Student: The target is a GntR family transcriptional regulator from Eubacteriales, possibly a single domain of it. The site is mostly helical, combining hydrophobic side chains with many acidic ones.

Target sequence: MDLIVTSASATPLYEQIEQQIKNMILNGELSQGAPLPSIRMLAKELRVSIITVKRAYDDLEAEGFLETAPSKGTFVAIQNMELIRNIAVAQIEEKIAEAVASSRAIKMSLDELLEIVSLLYRDMEEEAQSPSPSKAP

Starting minibinder: SLKELLAALLKHKGKQAWKFFQAQFEILKKETAGKSRRKRRRAYREFAAVYIEYTRLRKRARAQ

This is the structural model for those sequences.
């Protein structure tokens, strides 16, 4: 499981872990029923405290993303994916609303804003398909 | 109410809160089925915001 966490972020480590696991479930990298590492194993891999990983796993279980069973350990719960996606989209809409408000403050047209969004999306698709080894031209 | 939904969620714990929220989502889908795409999206967004606030409040309480 390829998680990347940093103490340099304002976001707490347990929230960074939670969000990355949620994203992996939403994008299909973690299938329903897939096993997760033990709390101790993940804490060792990420070089964070056991308490940090336990907090993240407990929160994800309370939110319905994970289940724990005596014979299986911790695994991705079978989920109402429509509801989970709705929550994720709502968070995306919140960020977009902030950008819309800023664009209107400088009198940007809707057409110009849509072009910026299109270019950003396209740039990120290109980075995902063909990651740059450096930022050099 | 959305405030009433939040209050109801706070009375449940853990998986029971999530199960209650899922049941309310099914009701929302039925109640909004005949509405325009814009009105349905708004209703879904407001519904999601309740759960997001619930999780924020529960995390704050657990931080002690």
């Amino acid at each position: 499981m390829d998680l990347i966490v940093t103490s340099a972020s304002a976001t707490p480590l347990y929230e960074q872990i939670e969000q990355q696991i949620k994203n992996m479930i939403l994008n299909g990298e973690l299938s329903q029923g897939a096993p997760l590492p033990s709390i101790r194993m993940l804490a060792k891999e990420l070089r964070v405290s056991i308490i940090t990983v336990k907090r993240a796993y407990d929160d994800l279980e309370a939110e319905g993303f994970l289940e724990t069973a005596p014979s299986k350990g911790t695994f991705v719960a079978i989920q109402n994916m429509e509801l989970i996606r709705n929550i994720a989209v709502a968070q995306i809409e919140e960020k977009i609303a902030e950008a819309v408000a800023s664009s209107r403050a400088i009198k940007m047209s809707l057409d110009e804003l849509l072009e910026i969004v299109s270019l950003l999306y396209r740039d990120m698709e290109e980075e995902a398909q063909s990651p740059s080894p450096s930022k050099a031209p | 109410s959305l405030k009433e939904l939040l209050a109801a969620l706070l009375k449940h714990k853990g998986k029971q809160a999530w199960k209650f929220f899922q049941a309310q989502f099914e009701i929302l889908k039925k109640e909004t089925a005949g509405k325009s795409r814009r009105k349905r999206r708004r209703a879904y967004r407001e519904f999601a915001a309740v759960y997001i606030e619930y999780t924020r409040l529960r995390k704050r309480a657990r931080a002690q």

Tutor: Every structure and verdict here comes from computation, not from measured affinities. Each step is compared with the reference, the best design so far.

Student: Binder W18 rests against target E63, G64, L83, I84 and I87 and hydrogen-bonds to Q79, while binder Q22 touches target L83. Is W18→S + Q22→W predicted to improve on the start?

Tutor: No, it is a predicted step backward, with no reliable docking. A tryptophan one turn along probably cannot replace the ring removed from position 18.

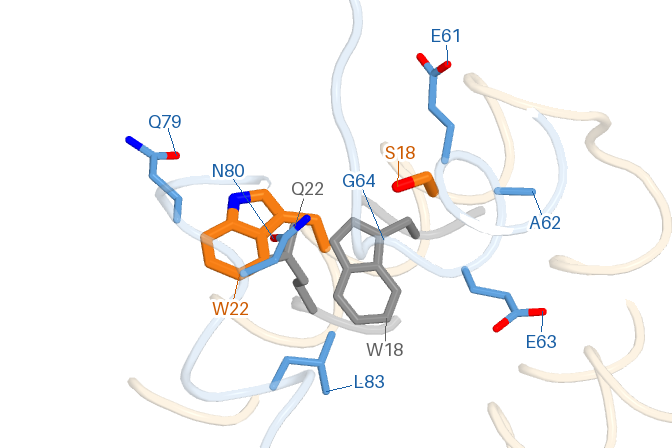
W18→S + Q22→W near target E63, G64, Q79 and L83, with old side chains gray, new ones orange and target residues blue. These views use one predicted model apiece and draw its polar contacts as dashes; a bond that most other predictions lack is treated as absent in the text.

Student: Binder A48 sits against target N86 and I87. What is the expected outcome of A48→P?

Tutor: Probably diminished binding, and the pose becomes uncertain. Proline lacks a backbone NH and likely distorts the binder's third helix where it meets the target.

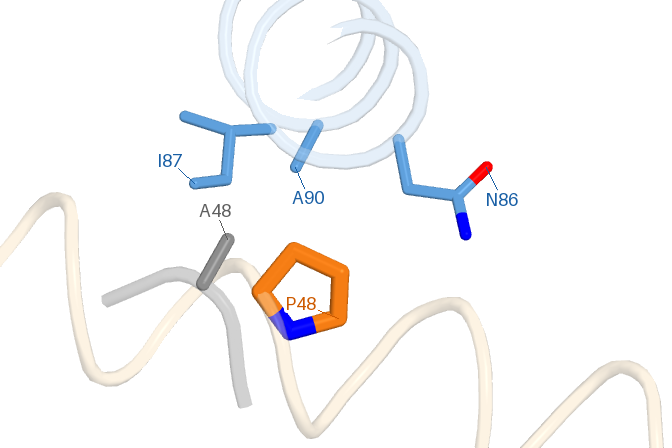
A48→P beside target N86, I87 and A90.

Student: Binder Y51 contacts target E63 and I87, partners it shares with W18. Is W18→F + Y51→F expected to increase affinity?

Tutor: Yes, an increase is expected, making this the reference. F18 gives up target Q79 and I87, while F51 keeps the tyrosine's partners. Binder I52 reaches target A90, and binder R58 and K59 form salt bridges with target D59 and E63. Nonpolar rings may fit this patch better, though neither substitution can be credited alone.

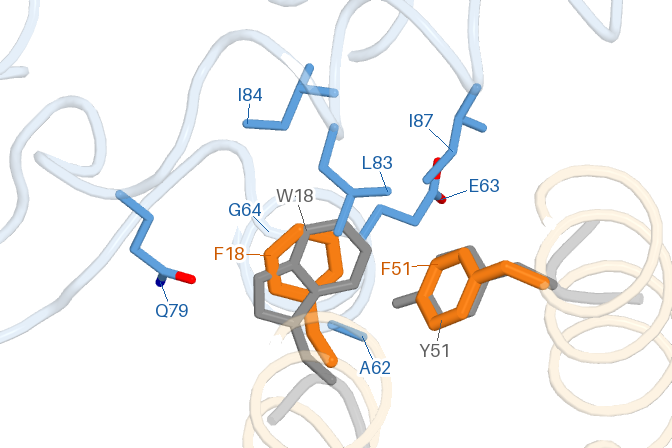
W18→F + Y51→F among target E63, G64, L83, I84 and I87.

Student: Binder F18 covers target E63, G64, L83 and I84, and binder F21 also touches L83. Does F18→L + F21→P reduce the predicted hold?

Tutor: Yes, greatly, and no convincing complex emerges. Two rings disappear and proline enters the second helix, so both packing and fold may suffer.

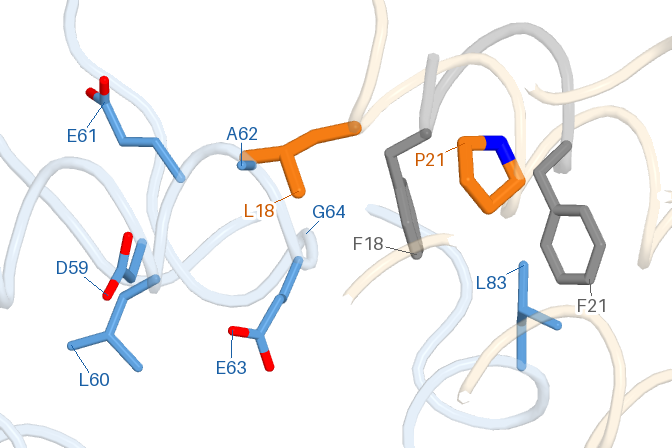
F18→L + F21→P laid onto the reference pose, near target E63, G64 and L83.

Student: Binder R58 pairs with target D59. Is R58→L a predicted improvement?

Tutor: No, the prediction worsens. Leucine only grazes target A62, although binder F21 gains target I87. Losing a positive charge beside an acidic surface is the likely cost.

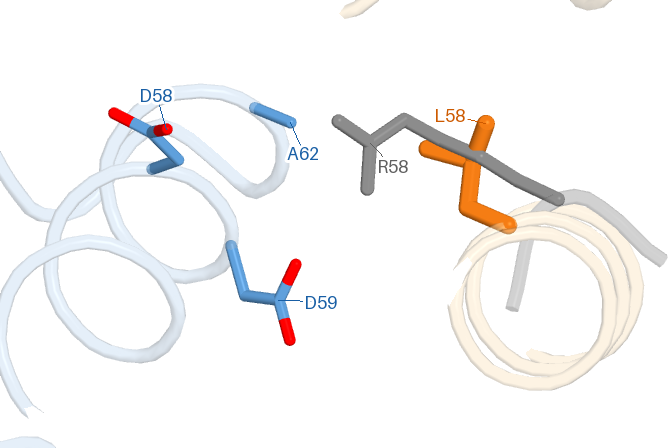
R58→L near target D58, D59 and A62.

Student: Binder F25 lies against target E82 and L83, and binder F51 against target E63 and I87. What is expected of F25→Y + F51→I?

Tutor: Probably much weaker binding, with no dependable pose. Isoleucine may not span the space the ring filled, but this pair cannot separate the substitutions.

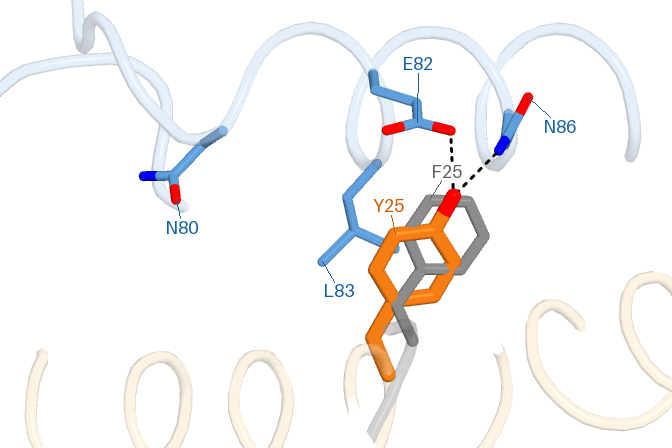
F25→Y near target E82, L83 and N86.

Student: Binder R37 has no consistent target partner, while binder I52 touches target I87, A90, Q91 and E94. Should R37→E + I52→V raise affinity?

Tutor: Yes, a rise is predicted, and this becomes the reference. E37 also lacks a steady partner, V52 retains only target Q91, and binder Y44 loses its backbone hydrogen bond to target N86. The contacts do not explain the gain.

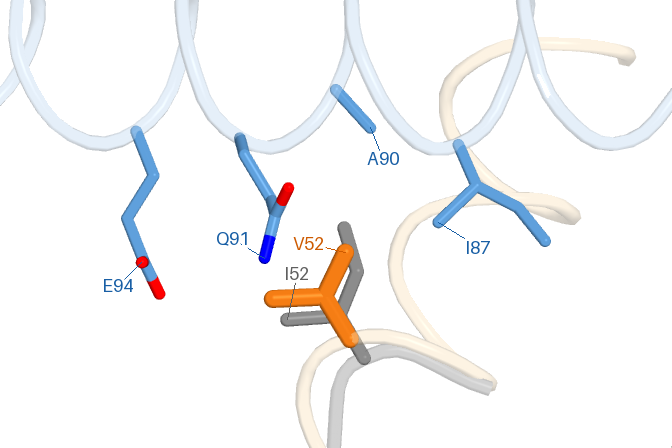
I52→V beside target I87, A90, Q91 and E94.

Student: Binder F25 still meets target E82 and L83, and binder R56 pairs with target E94. Does F25→Y + R56→K loosen the modelled hold?

Tutor: Yes, the modelled hold is reduced. Y25 adds hydrogen bonds to target E82 and N86, and K56 keeps the salt bridge. However, binder F18 and Q22 lose target N80, and binder E53 nears the like-charged target E94, which may offset those bonds. Since Y25 docks here, F51→I looks the likelier cause of the earlier lost pose.

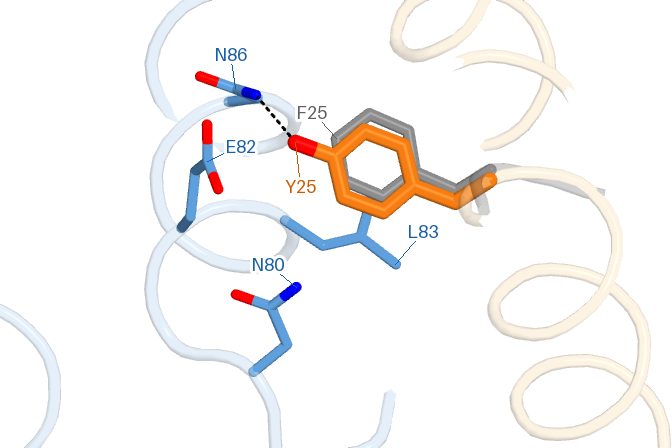
F25→Y with target N80, E82, L83 and N86.

Student: In the reference, binder F18 also reaches target N80, and binder R45 lies along target V89 and pairs with E93. Is F18→T + R45→Y predicted to do better?

Tutor: No, far worse, and the binder finds no trustworthy position. Removing a central ring and a salt bridge together probably leaves too little anchorage.

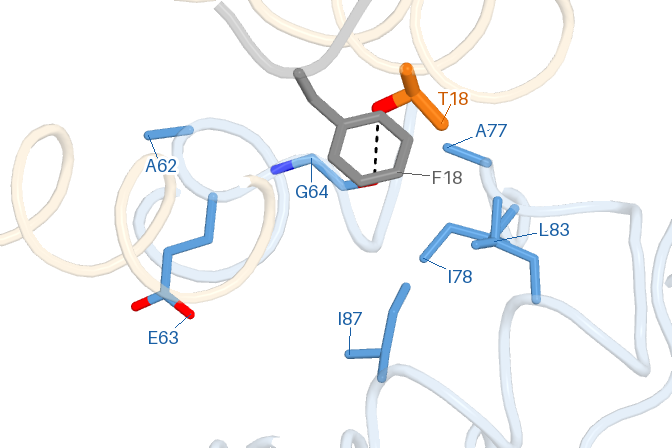
F18→T near target E63, G64, L83 and I87.

Student: Binder K15 brushes target E61 and A62, and binder Y44 leans on target N86. What outcome is expected from K15→I + Y44→H?

Tutor: Probably diminished binding. I15 meets target G64 and binder K19 gains a salt bridge to target E67, but H44 scarcely reaches target N86. That thinner packing may matter, as may binder F18 and Q22 again losing target N80.

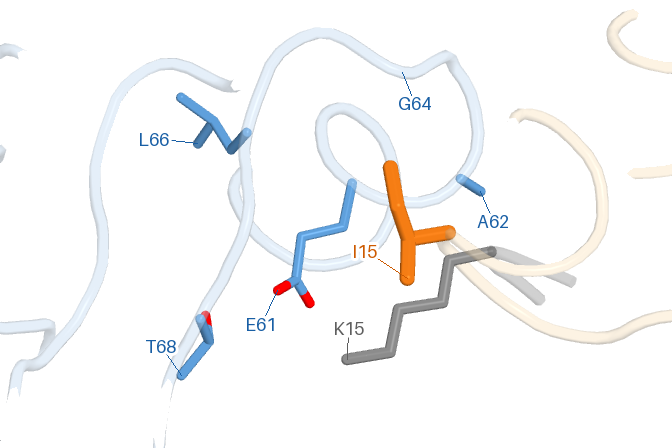
K15→I near target E61, A62 and G64.

Student: Binder K29 pairs with target E82, and binder K59 with target E18 and E63, close to the positive target K22. Is K29→R + K59→H expected to increase affinity?

Tutor: No, a decrease is expected. R29 preserves its salt bridge, whereas H59 merely rests against target D59. Histidine is mostly uncharged, so it probably serves this acidic patch poorly.

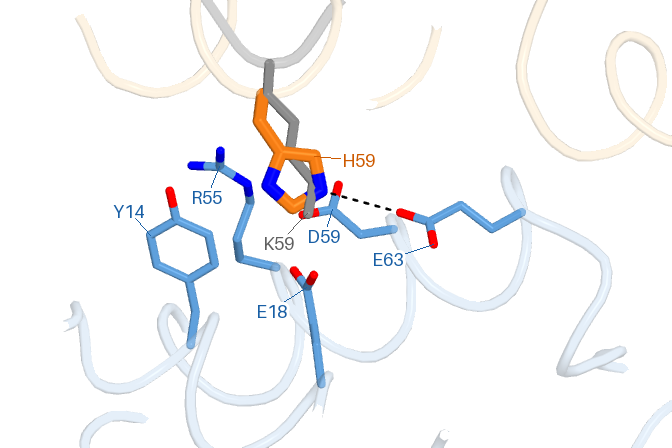
K59→H among target E18, R55, D59 and E63.

Student: Binder A49 only skims target A90, and binder F25 covers target E82 and L83. Does F25→I + A49→F weaken the predicted grip?

Tutor: Yes, severely. F49 gains packing against target A90 and E93, but I25 retains only target L83. Binder K29 loses target E82, and binder A48 loses target N86. The new bulk or the missing ring may shift the helices out of place.

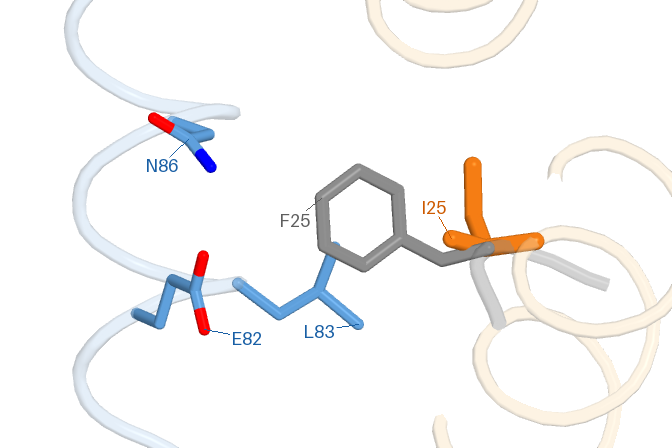
F25→I beside target E82, L83 and N86.

Student: Given binder K29's bridge to target E82 and binder F51's contact with target E63 and I87, would K29→L + F51→V beat the reference?

Tutor: No, it is predicted to be far worse, without a settled binding mode. A charge pair goes, and valine at 51, like isoleucine, may be too short to replace the ring.

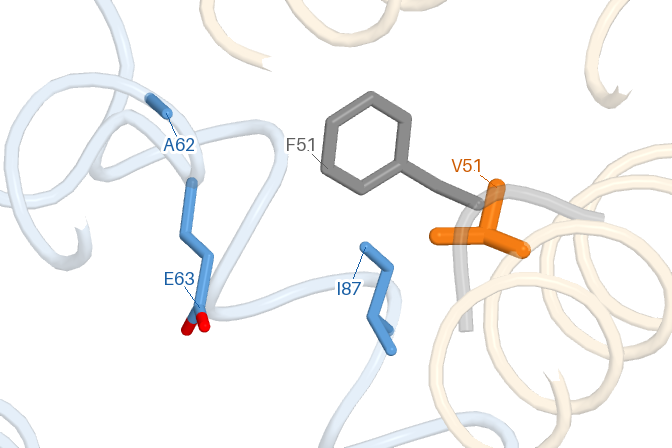
F51→V near target A62, E63 and I87.

Student: Binder F18 and F25 both touch target L83. What is the expected result of F18→Y + F25→V?

Tutor: Probably a large loss of binding, with docking unresolved. Valine may leave L83 poorly covered, or the added hydroxyl may fit badly. Since tryptophan docks at 18, size alone seems an unlikely objection to tyrosine.

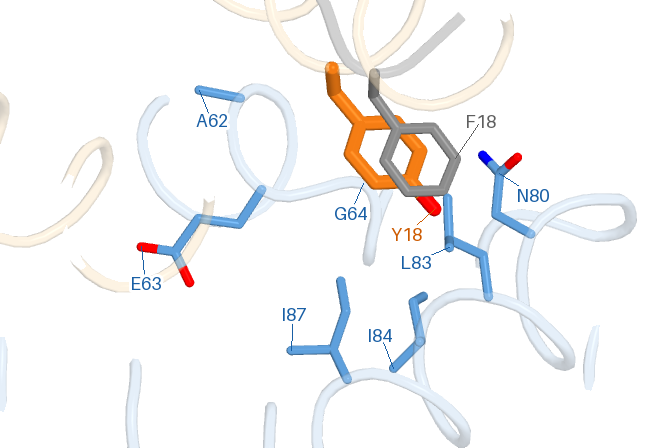
F18→Y among target E63, G64, N80, L83 and I84.

Student: Binder F21 contacts target L83 and I87, and binder A48 contacts target N86 and I87. Should F21→W + A48→L increase affinity?

Tutor: No, a steep decrease is expected, and no credible pose remains. Both side chains grow beside target I87, which suggests crowding.

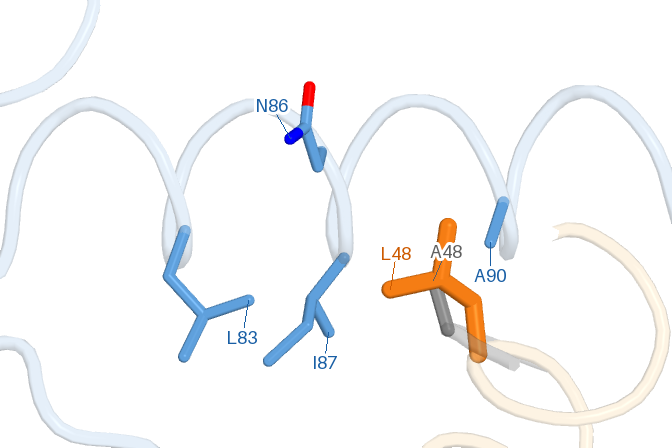
A48→L near target L83, N86, I87 and A90.

Student: Binder R45 meets target V89 and E93, and binder V52 meets target Q91. Does R45→K + V52→Y reduce the computed hold?

Tutor: Yes, sharply. K45 keeps the E93 salt bridge but loses V89. Y52 extends to target E94, while binder R56 loses its bridge to that residue, so the tyrosine may displace a useful charge pair.

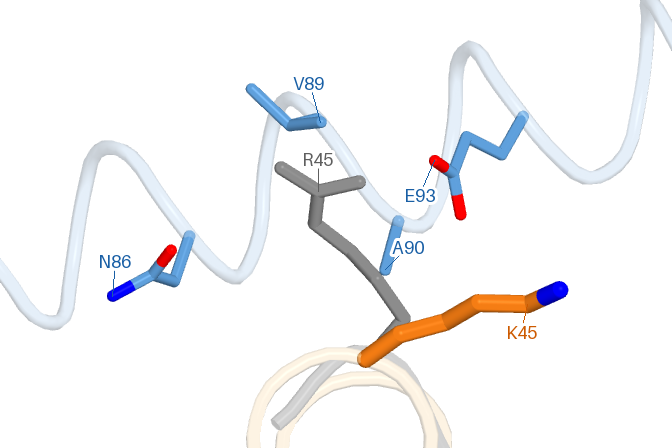
R45→K beside target N86, V89 and E93.

Student: Binder K15 lightly touches target E61 and A62. Binder Q22 touches target L83 and hydrogen-bonds to N80 and the Q79 backbone. Is K15→P + Q22→E a predicted improvement?

Tutor: Yes, and it becomes the reference. P15 remains peripheral, while E22 bonds to the target N80 backbone and rests against N80 and L83. Binder E26, F47 and R58 gain target N80, L83 and A62 respectively. Proline may suit the beginning of a helix, unlike the interior positions tried earlier, but its contribution is not isolated.

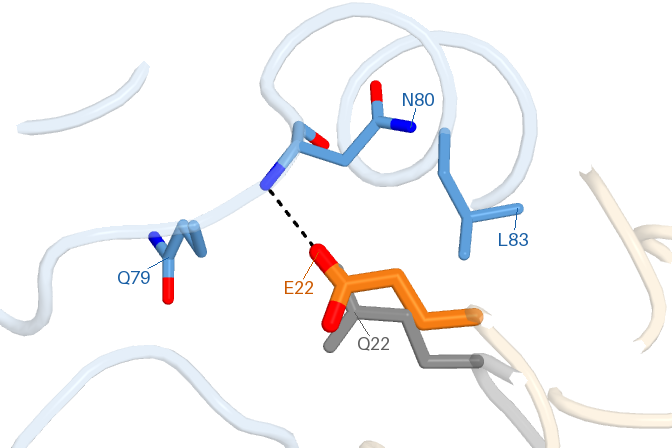
Q22→E near target Q79, N80 and L83.

Student: With binder E22 now hydrogen-bonded to the target N80 backbone, what is expected of E22→A?

Tutor: Probably improved binding, so it is carried forward. A22 hardly contacts target N80 and L83. Binder F18 regains N80, while binder E26 and R58 lose their new partners. Alanine favors helices and removes a negative charge near an acidic target, which may outweigh the lost hydrogen bonds.

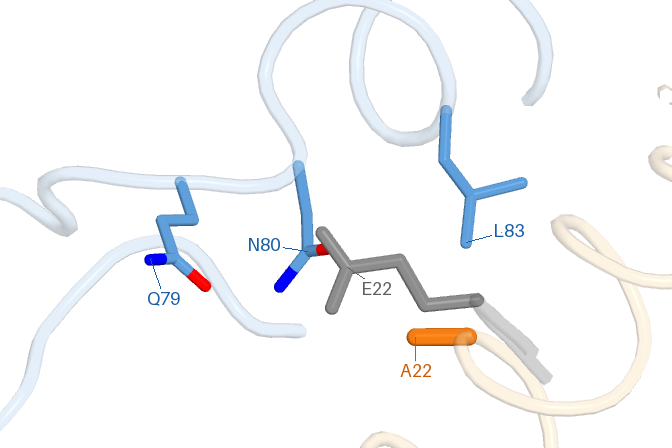
E22→A near target Q79, N80 and L83.

Student: Which design is best overall?

Tutor: This last one, carrying K15→P + W18→F + Q22→A + R37→E + Y51→F + I52→V. It is predicted to bind far better than the start, with a confidently modelled interface.

Final sequence: SLKELLAALLKHKGPQAFKFFAAQFEILKKETAGKSERKRRRAYREFAAVFVEYTRLRKRARAQ

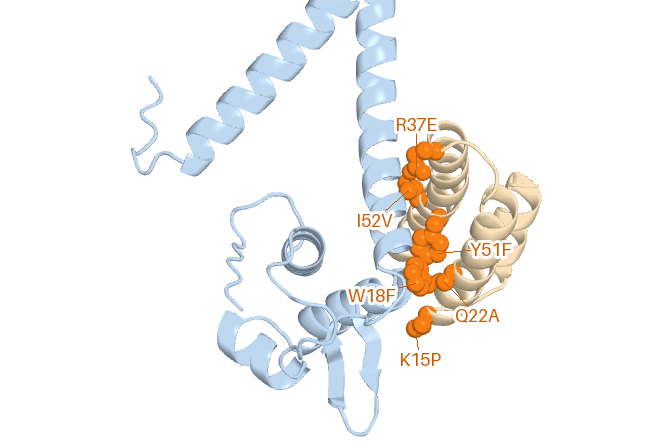
The final complex, with the target pale blue, the binder pale orange and side chains that differ from the start as orange spheres.

Student: What does this target want from a binder?

Tutor: The predictions favor phenylalanines at binder positions 18, 21, 25, 47 and 51, gathered around target L83 and I87, with Y44 against target N86. They favor small side chains nearby: alanine at 22 and 48, and valine at 52.

Around that core, they favor positive charges facing the target's acids: binder K29 to E82, R45 to E93, R56 to E94, R58 and R62 to D59, and K59 to E18 and E63.

They disfavor proline inside the contacting helices, swapping core rings for smaller side chains, adding bulk at 48, 49 or 52, and removing those charge pairs. Most of this evidence comes from paired substitutions, so individual preferences remain tentative.